Interviewer: The target is SdhE, an FAD assembly factor from Pseudomonadota, and the binder is an antibody Fv, numbered sequentially along each chain.

Target: MDERRSERARLRWRCRRGTRELDTLLVSFFDRHFLSLPDAEKRLFRQLLELPDPDLHDYLFGWHETTDPAMARLLERIRAL

Starting design: VH: EVKLVESEGGLVQPGSSMKFSCTASGFTVSDYHMAWVRQVPGKGLEWVANIHRDSSSTDYLDSLKSRFIISRDNAKNILYLQMSSLKSEDTATYYCARIGYGGDSDYWGQGTTLTVSS VL: DIVMTQSQKFMSTSVGDRVSVTCKASQNVYNLVAWYQQKPGQSPKALIYSAFFRASGVPDRFTGSGSGTDFTLTINNVQSEDLAYFCQQIYKGKLTFGGGTKLEIK

Computed backbone of the complex, before any changes:
């Protein structure tokens, strides 16, 4: 119980990027949808959080397209909030 | 303070060319995509073009694609719009804009006016 | 191309009123719509991004709503200035604007 809540809190903290707009989008998505994602998409979300903010923006707003269909689906879910 | 300043506008004849520059300061320019937006007097906003933060891609309003070129020099913090074969319908105020991390144009220049008249 | 339509170009209102400006996208743009305010003789100013979120420094009397194709900017406590409001799709490609809605304050 406490360990799972701790890990969730740590991941939620990683959604805070220091860019107000990205923080808002990622935290909103995390709170609404992360726990219900398939495990593969949870892993991909953790990978997205490793990107620098300019690269993350590029994927979220279609300036870069991914060739990975699972990542593409995850990005569409984030855009849909 | 984020600041965008467009170069001086002008009056030109149809068929002429003109180049606007936009000097950016107060932020890391290479971290942001940029855009040009224009406004015909008394009318709404019209997106003209955008350019990726590292110039790797551009996109244009289809009707302008053959005549307008957006470019940037990140070392000098300048965004450009090269306009050729100008027509009377290109008469407008042109705005330089930064595309923020929310995807919106979060900062705008003061605008610069192009008049194309015979 | 994604077309953004603001069907009301012109709205009469009074200081203190609540007004709703609408915008329709020609296809699904998810929540990826921005709203801008423009005062006469001035550059546009960002108000709302991603349909809901206020830009920095924007007061909470401006609220955005909608998703998919139908979007609304609600302005509470309308102020005494003539203002224009524009929507924009920020989803992809040609980041097109709506035609604008001008408020006339009586």
């Amino acid at each position: 119980m406490d360990e799972r809540r701790s890990e969730r809190a740590r991941l939620r903290w990683r959604c805070r990027r220091g860019t107000r707009e990205l923080d808002t989008l990622l935290v909103s998505f995390f709170d609404r949808h992360f726990l219900s994602l398939p495990d593969a998409e949870k892993r991909l979300f953790r990978q997205l959080l490793e990107l620098p903010d300019p690269d993350l923006h590029d994927y979220l707003f279609g300036w870069h397209e991914t060739t990975d269909p699972a990542m593409a689906r995850l990005l569409e879910r984030i855009r849909a909030l | 303070e984020v600041k965008l300043v467009e170069s001086e506008g002008g009056l030109v004849q149809p068929g002429s060319s003109m180049k606007f520059s936009c000097t950016a300061s107060g932020f890391t320019v290479s971290d942001y995509h940029m855009a040009w937006v224009r406004q015909v007097p008394g009318k709404g906003l019209e997106w003209v073009a955008n350019i990726h933060r590292d110039s790797s891609s551009t996109d244009y309003l289809d009707s302008l694609k053959s005549r307008f070129i957006i470019s940037r020099d990140n070392a000098k913090n300048i965004l450009y719009l090269q306009m050729s074969s100008l027509k009377s319908e290109d008469t407008a105020t042109y705005y330089c804009a930064r595309i923020g991390y929310g995807g919106d144009s979060d900062y705008w220049g003061q605008g610069t006016t192009l008049t194309v008249s015979s | 191309d994604i077309v953004m339509t603001q069907s009301q170009k012109f709205m009469s209102t009074s200081v203190g009123d609540r007004v709703s400006v609408t915008c329709k996208a020609s296809q699904n743009v998810y929540n990826l719509v921005a709203w801008y305010q423009q005062k006469p003789g001035q550059s546009p100013k960002a108000l709302i991004y991603s349909a809901f979120f206020r830009a920095s420094g924007v007061p909470d009397r401006f609220t955005g709503s909608g998703s998919g194709t139908d979007f609304t900017l609600t302005i509470n406590n309308v102020q005494s200035e003539d203002l224009a409001y524009f929507c924009q799709q920020i989803y992809k490609g040609k980041l097109t604007f709506g035609g604008g809605t001008k408020l006339e304050i009586k």

How does it sit?

Designer: VH H33, H52 and R53 converge on target D58, with R53 also reaching D55. Several VH side chains pack against target W63, while VL covers target E21, T24 and E76 through L81. All structures and binding effects here are computed estimates, untested by experiment.

Interviewer: Take a candidate with G to L at VH position 102, plus VL swaps Y to F at 30, S to T at 56 and I to L at 90.

Designer: It is predicted to impair binding severely, and no reliable pose emerges. VH G102, in CDR-H3, grazes target E21 and F61, so leucine may not fit. Phenylalanine also lacks the hydroxyl that VL Y30 offers target E76.

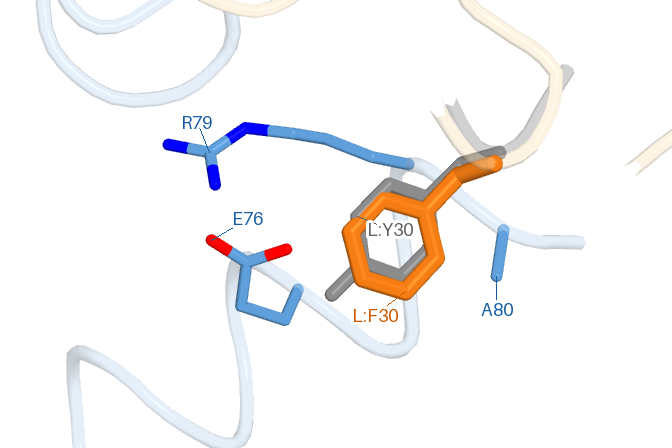
Y to F at VL 30 near target E76, R79 and A80, with the old side chain gray, the new orange and target residues blue. Only one of the repeated predictions is pictured each time, with dashes for its possible hydrogen bonds; only those that persist from model to model count as bonds in the text.

Interviewer: And G to R at VH 102, with S to T at VL 56?

Designer: Binding is predicted to diminish sharply, again without a dependable pose. VL S56 only brushes target R20, so I suspect the bulky arginine, though neither swap is isolated.

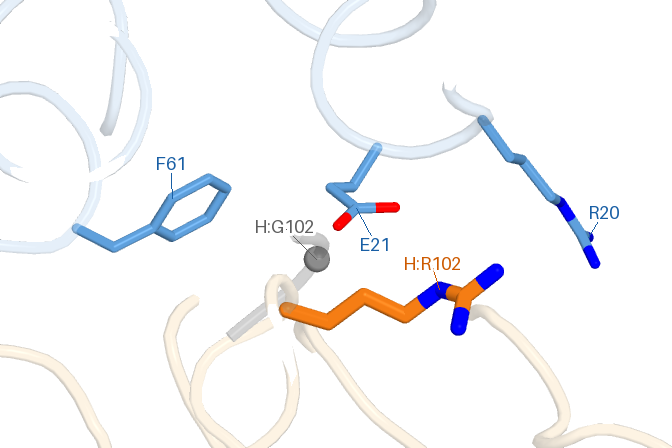
G to R at VH 102 near target R20, E21 and F61.

Interviewer: What about H to R at VH 52 and S to H at VL 56?

Designer: The pair is predicted to be very harmful, leaving the pose uncertain. In CDR-H2, histidine hydrogen-bonds to target D58 and packs against W63. Arginine suits the charge but perhaps not the space.

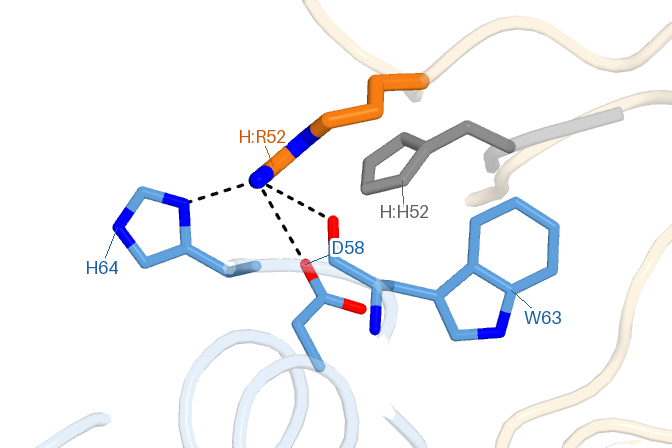
H to R at VH 52 near target D58, W63 and H64.

Interviewer: Suppose VH takes H to Y at 33 and 52 and R to P at 53, while VL takes N to F at 31.

Designer: That is predicted to impair binding greatly, with no trustworthy pose. All three VH partners of target D58 change together, and proline cannot replace arginine's salt bridges.

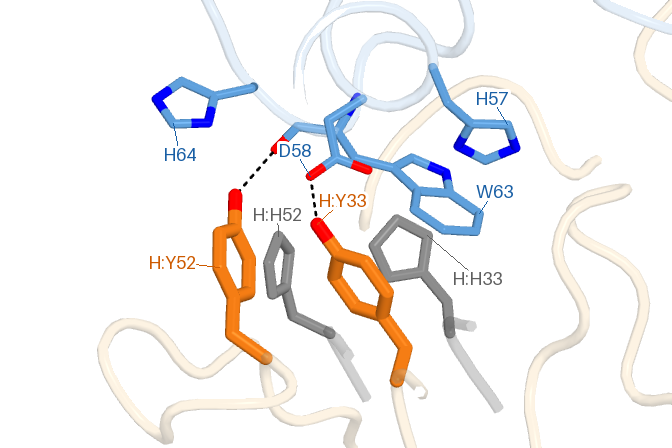
H to Y at VH 33 and 52 near target H57, D58, W63 and H64.

Interviewer: How about N to F at VL 31 with F to W at VL 52?

Designer: This candidate is predicted to improve binding and becomes the baseline. CDR-L1 trades a hydrogen bond to target A80's backbone for packing against L25, F61 and R79. The CDR-L2 tryptophan newly reaches target L81. Burying more nonpolar surface plausibly outweighs a few lost VH contacts.

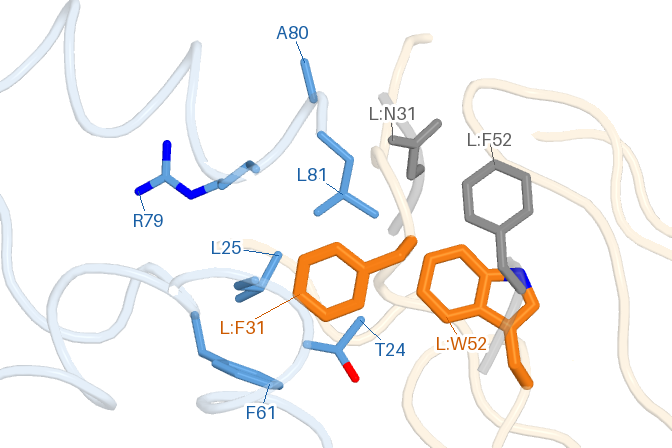
N to F at VL 31 and F to W at VL 52 near target L25, F61, R79 and L81.

Interviewer: What of L to A at VL 32 and I to L at VL 90?

Designer: They are predicted to be harmless but no help, so the baseline stays. Alanine still touches target F61, and the CDR-L3 leucine packs there too, adding a backbone hydrogen bond to W63. Losing VH H52's bond to target D58 may offset that.

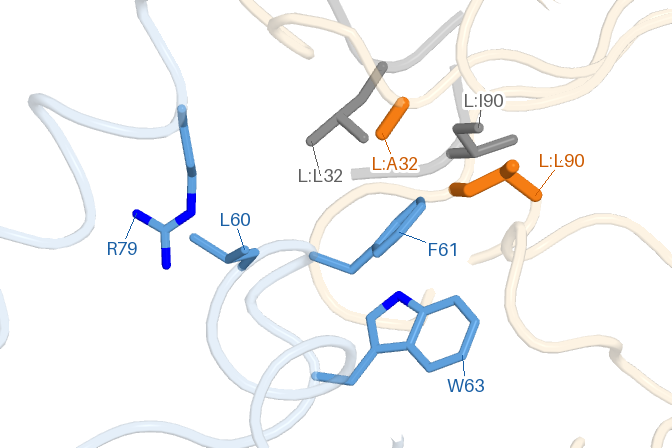
L to A at VL 32 and I to L at VL 90 near target F61 and W63.

Interviewer: In VH, N to D at 50 and Y to L at 101?

Designer: Together they are predicted to diminish binding drastically, and the pose is unresolved. N50 lies against target W63, where a buried charge could be costly. Leucine removes the ring from a residue with a backbone hydrogen bond to target H57.

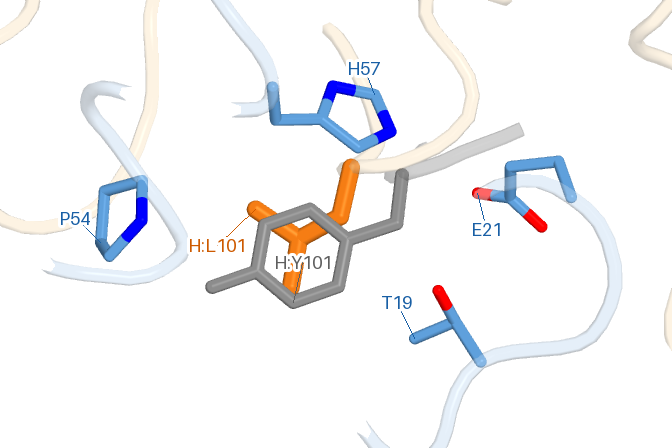
Y to L at VH 101 near target T19, P54 and H57.

Interviewer: And R to K at VH 53 with G to Y at VH 102?

Designer: These are predicted to be very harmful, yielding no credible pose. Lysine keeps the charge facing target D55 and D58, though with fewer hydrogen-bond donors. Tyrosine may crowd the spot where glycine skims target E21, H57 and F61.

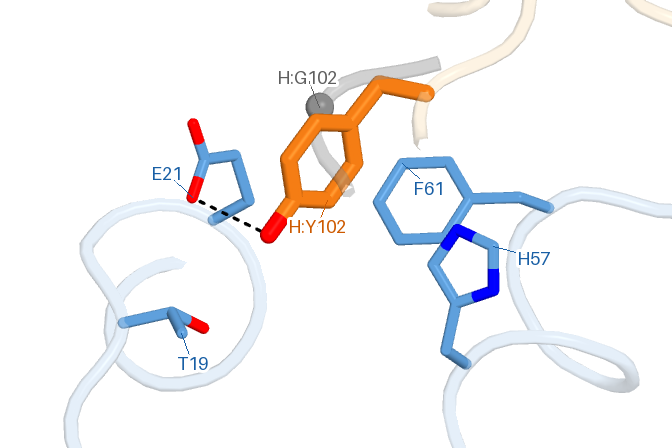
G to Y at VH 102 near target E21, H57 and F61.

Interviewer: Consider I to L at VH 99 and Y to F at VL 91.

Designer: Binding is predicted to stay about level, and neither is kept. These similar side chains preserve the packing on target W63 and R79, respectively.

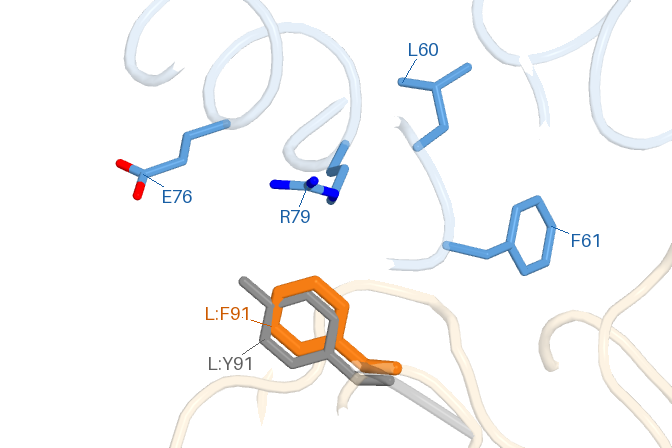
Y to F at VL 91 near target F61, E76 and R79.

Interviewer: What if VH has Y to S at 101 and G to H at 103, and VL has Y to H at 49 and S to K at 50?

Designer: The set is predicted to impair binding heavily. VH S101 keeps the bond to target H57, and VH H103 engages F61 and W63. VL framework position 49 shifts its hydrogen bond from target R20 to E21, where VL K50 also packs. These contacts don't explain the loss.

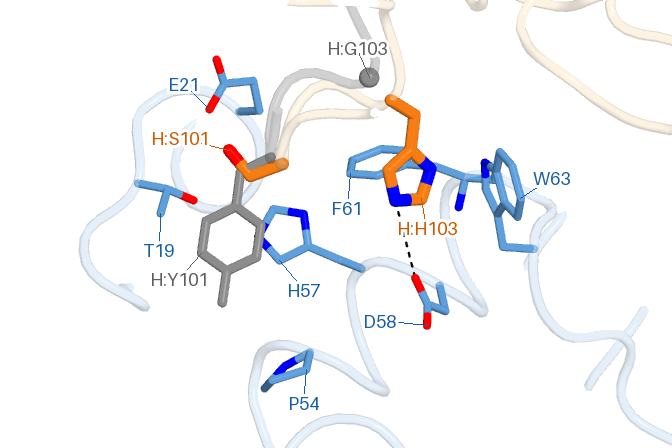
G to H at VH 103 and Y to S at VH 101 near target H57, F61 and W63.

Interviewer: And Y to W at VH 101 with F to Q at VL 53?

Designer: That candidate is predicted to diminish binding greatly. Tryptophan adds packing on target T19, D53 and P54. Glutamine hydrogen-bonds to target T24 but gives up packing on E21 and T24, and VL F31 loses target F61. The lost aromatic cover may matter more.

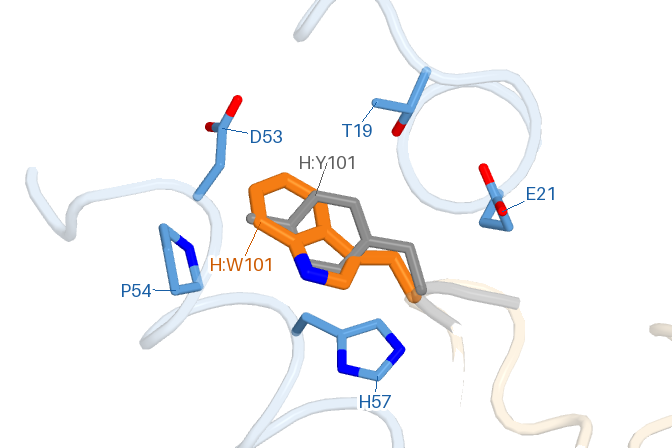
Y to W at VH 101 near target T19, D53, P54 and H57.

Interviewer: Combine S to N at VH 30 and I to P at VH 99 with L to A at VL 32 and I to L at VL 90.

Designer: This is predicted to boost binding, and all four enter the baseline. VL L90 again engages target F61 and W63, while VL Y91 and K92 settle against G62. Since the VL pair alone is neutral, the VH swaps seem to contribute, though neither makes steady contact. Proline gives up target W63 but may shape CDR-H3.

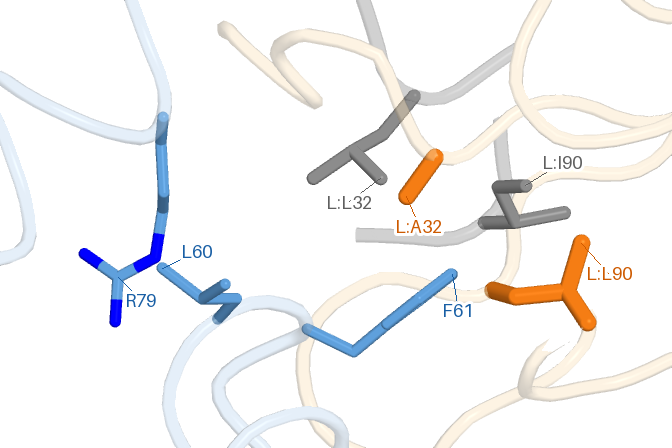
L to A at VL 32 and I to L at VL 90 near target L60, F61 and R79.

Interviewer: In VL, R to Q at 54 and K to I at 92?

Designer: They are predicted to be harmful. Position 54 hardly meets target R20 either way. Isoleucine retains the contacts with target F61 and G62 but loses lysine's salt bridge to E65, the likelier cause.

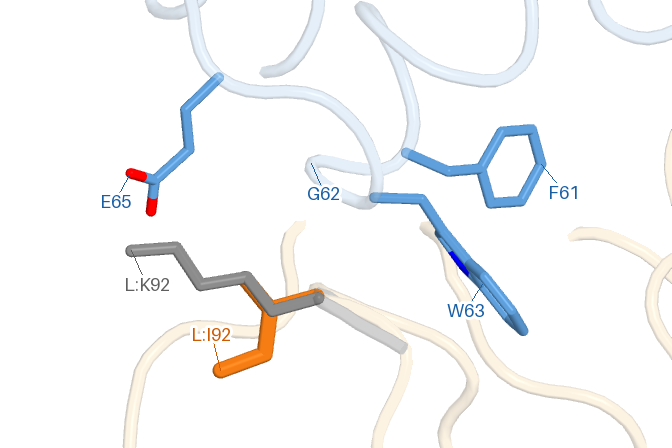
K to I at VL 92 near target F61, G62 and E65.

Interviewer: How does G to L at VH 103 fare with Y to K at VL 30?

Designer: Binding is predicted to diminish steeply, with no convincing pose. The glycine has no steady contact but may allow a tight turn. The tyrosine bonds to target E76 and covers R79 and A80, which flexible lysine may do poorly.

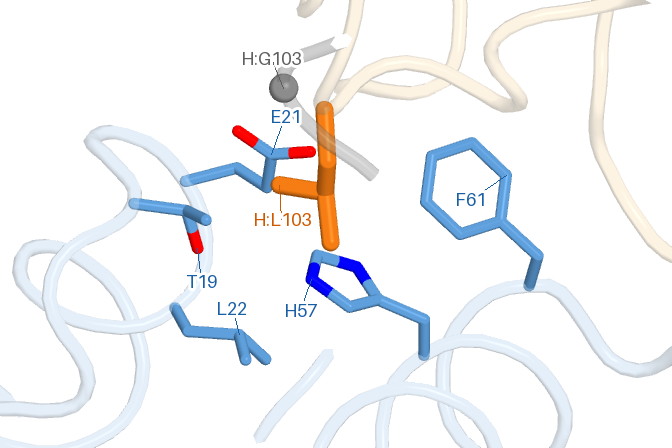
G to L at VH 103, laid onto the baseline's pose, near target E21, H57 and F61.

Interviewer: Take G to P at VH 100 and D to N at VH 104.

Designer: This pair is predicted to be helpful and joins the baseline. Neither position steadily touches the target, so contacts explain little. Proline may stiffen CDR-H3, and asparagine removes a negative charge from a loop near acidic target residues.

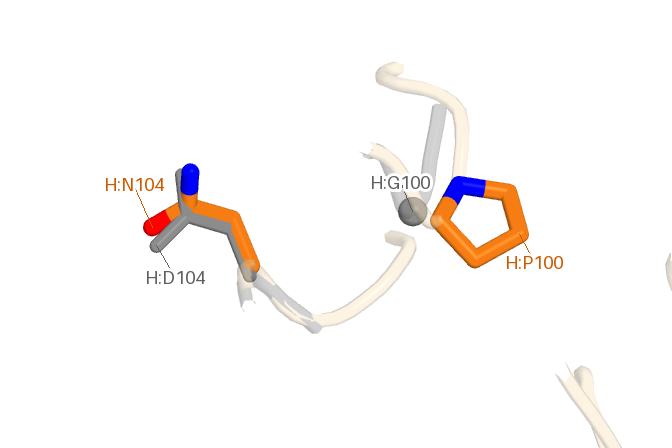
G to P at VH 100 and D to N at VH 104, with no target residue close enough to draw.

Interviewer: What about H to R at VH 33 and L to Y at VL 90?

Designer: They are predicted to impair binding badly. Arginine turns the hydrogen bond with target D58 into a salt bridge, and tyrosine keeps F61 and W63. VL Y30 loses packing on target E76, but that hardly explains so large a drop.

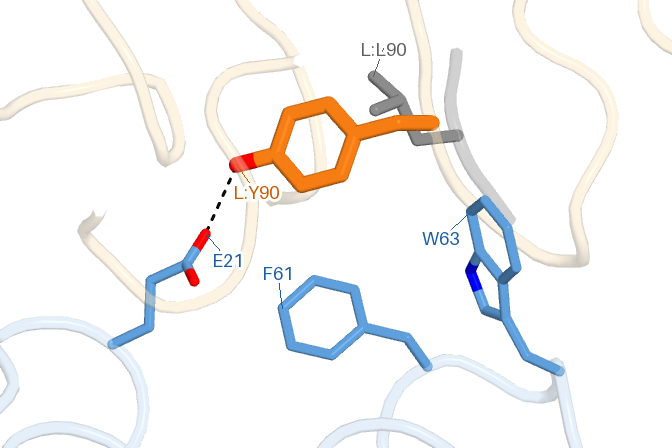
L to Y at VL 90 near target E21, F61 and W63.

Interviewer: And in VH, H to Y at 33 with P to L at 99?

Designer: That is predicted to diminish binding. Tyrosine keeps the bond to target D58, and both new side chains touch W63, but VH N50 and H52 lose it. Added bulk may displace them.

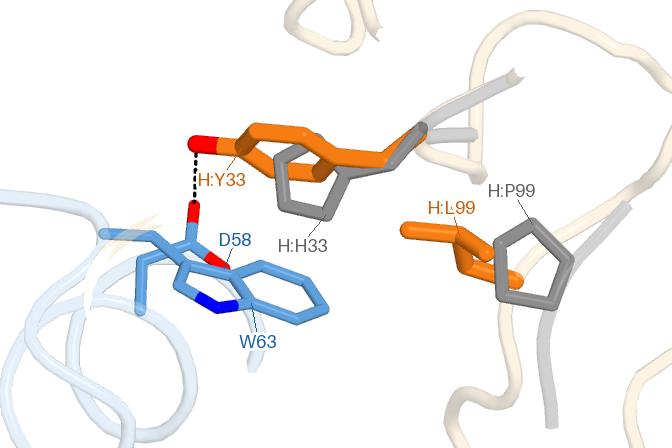
H to Y at VH 33 and P to L at VH 99 near target D58 and W63.

Interviewer: Which design comes out best?

Designer: The baseline carrying VH N30, P99, P100 and N104 with VL F31, A32, W52 and L90. It is predicted to improve binding greatly over the start.

Its sequences: VH: EVKLVESEGGLVQPGSSMKFSCTASGFTVNDYHMAWVRQVPGKGLEWVANIHRDSSSTDYLDSLKSRFIISRDNAKNILYLQMSSLKSEDTATYYCARPPYGGNSDYWGQGTTLTVSS VL: DIVMTQSQKFMSTSVGDRVSVTCKASQNVYFAVAWYQQKPGQSPKALIYSAWFRASGVPDRFTGSGSGTDFTLTINNVQSEDLAYFCQQLYKGKLTFGGGTKLEIK

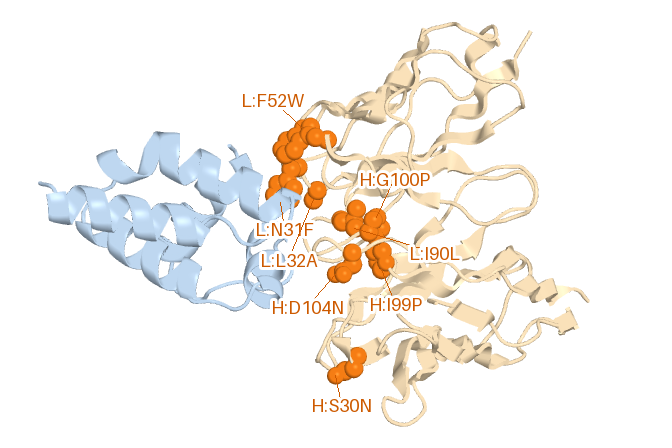
The whole final complex, target pale blue and binder pale orange, with changed side chains as orange spheres.

Interviewer: So what does this target want?

Designer: The predictions favor nonpolar packing around target F61, from VL F31, A32, L90 and Y91, and around target W63, from VH H33, N50, H52 and Y101. They favor hydrogen-bond donors or positive charges at its acids: VH H33 and R53 for D58, VL K92 for E65 and VL Y30 for E76. An aromatic at VL 53 suits target R20 through T24, and prolines suit VH 99 and 100.

They disfavor bulk at VH 102 and 103, larger residues at VH 33 and 52, and replacing VH Y101, although each warning comes from combined swaps.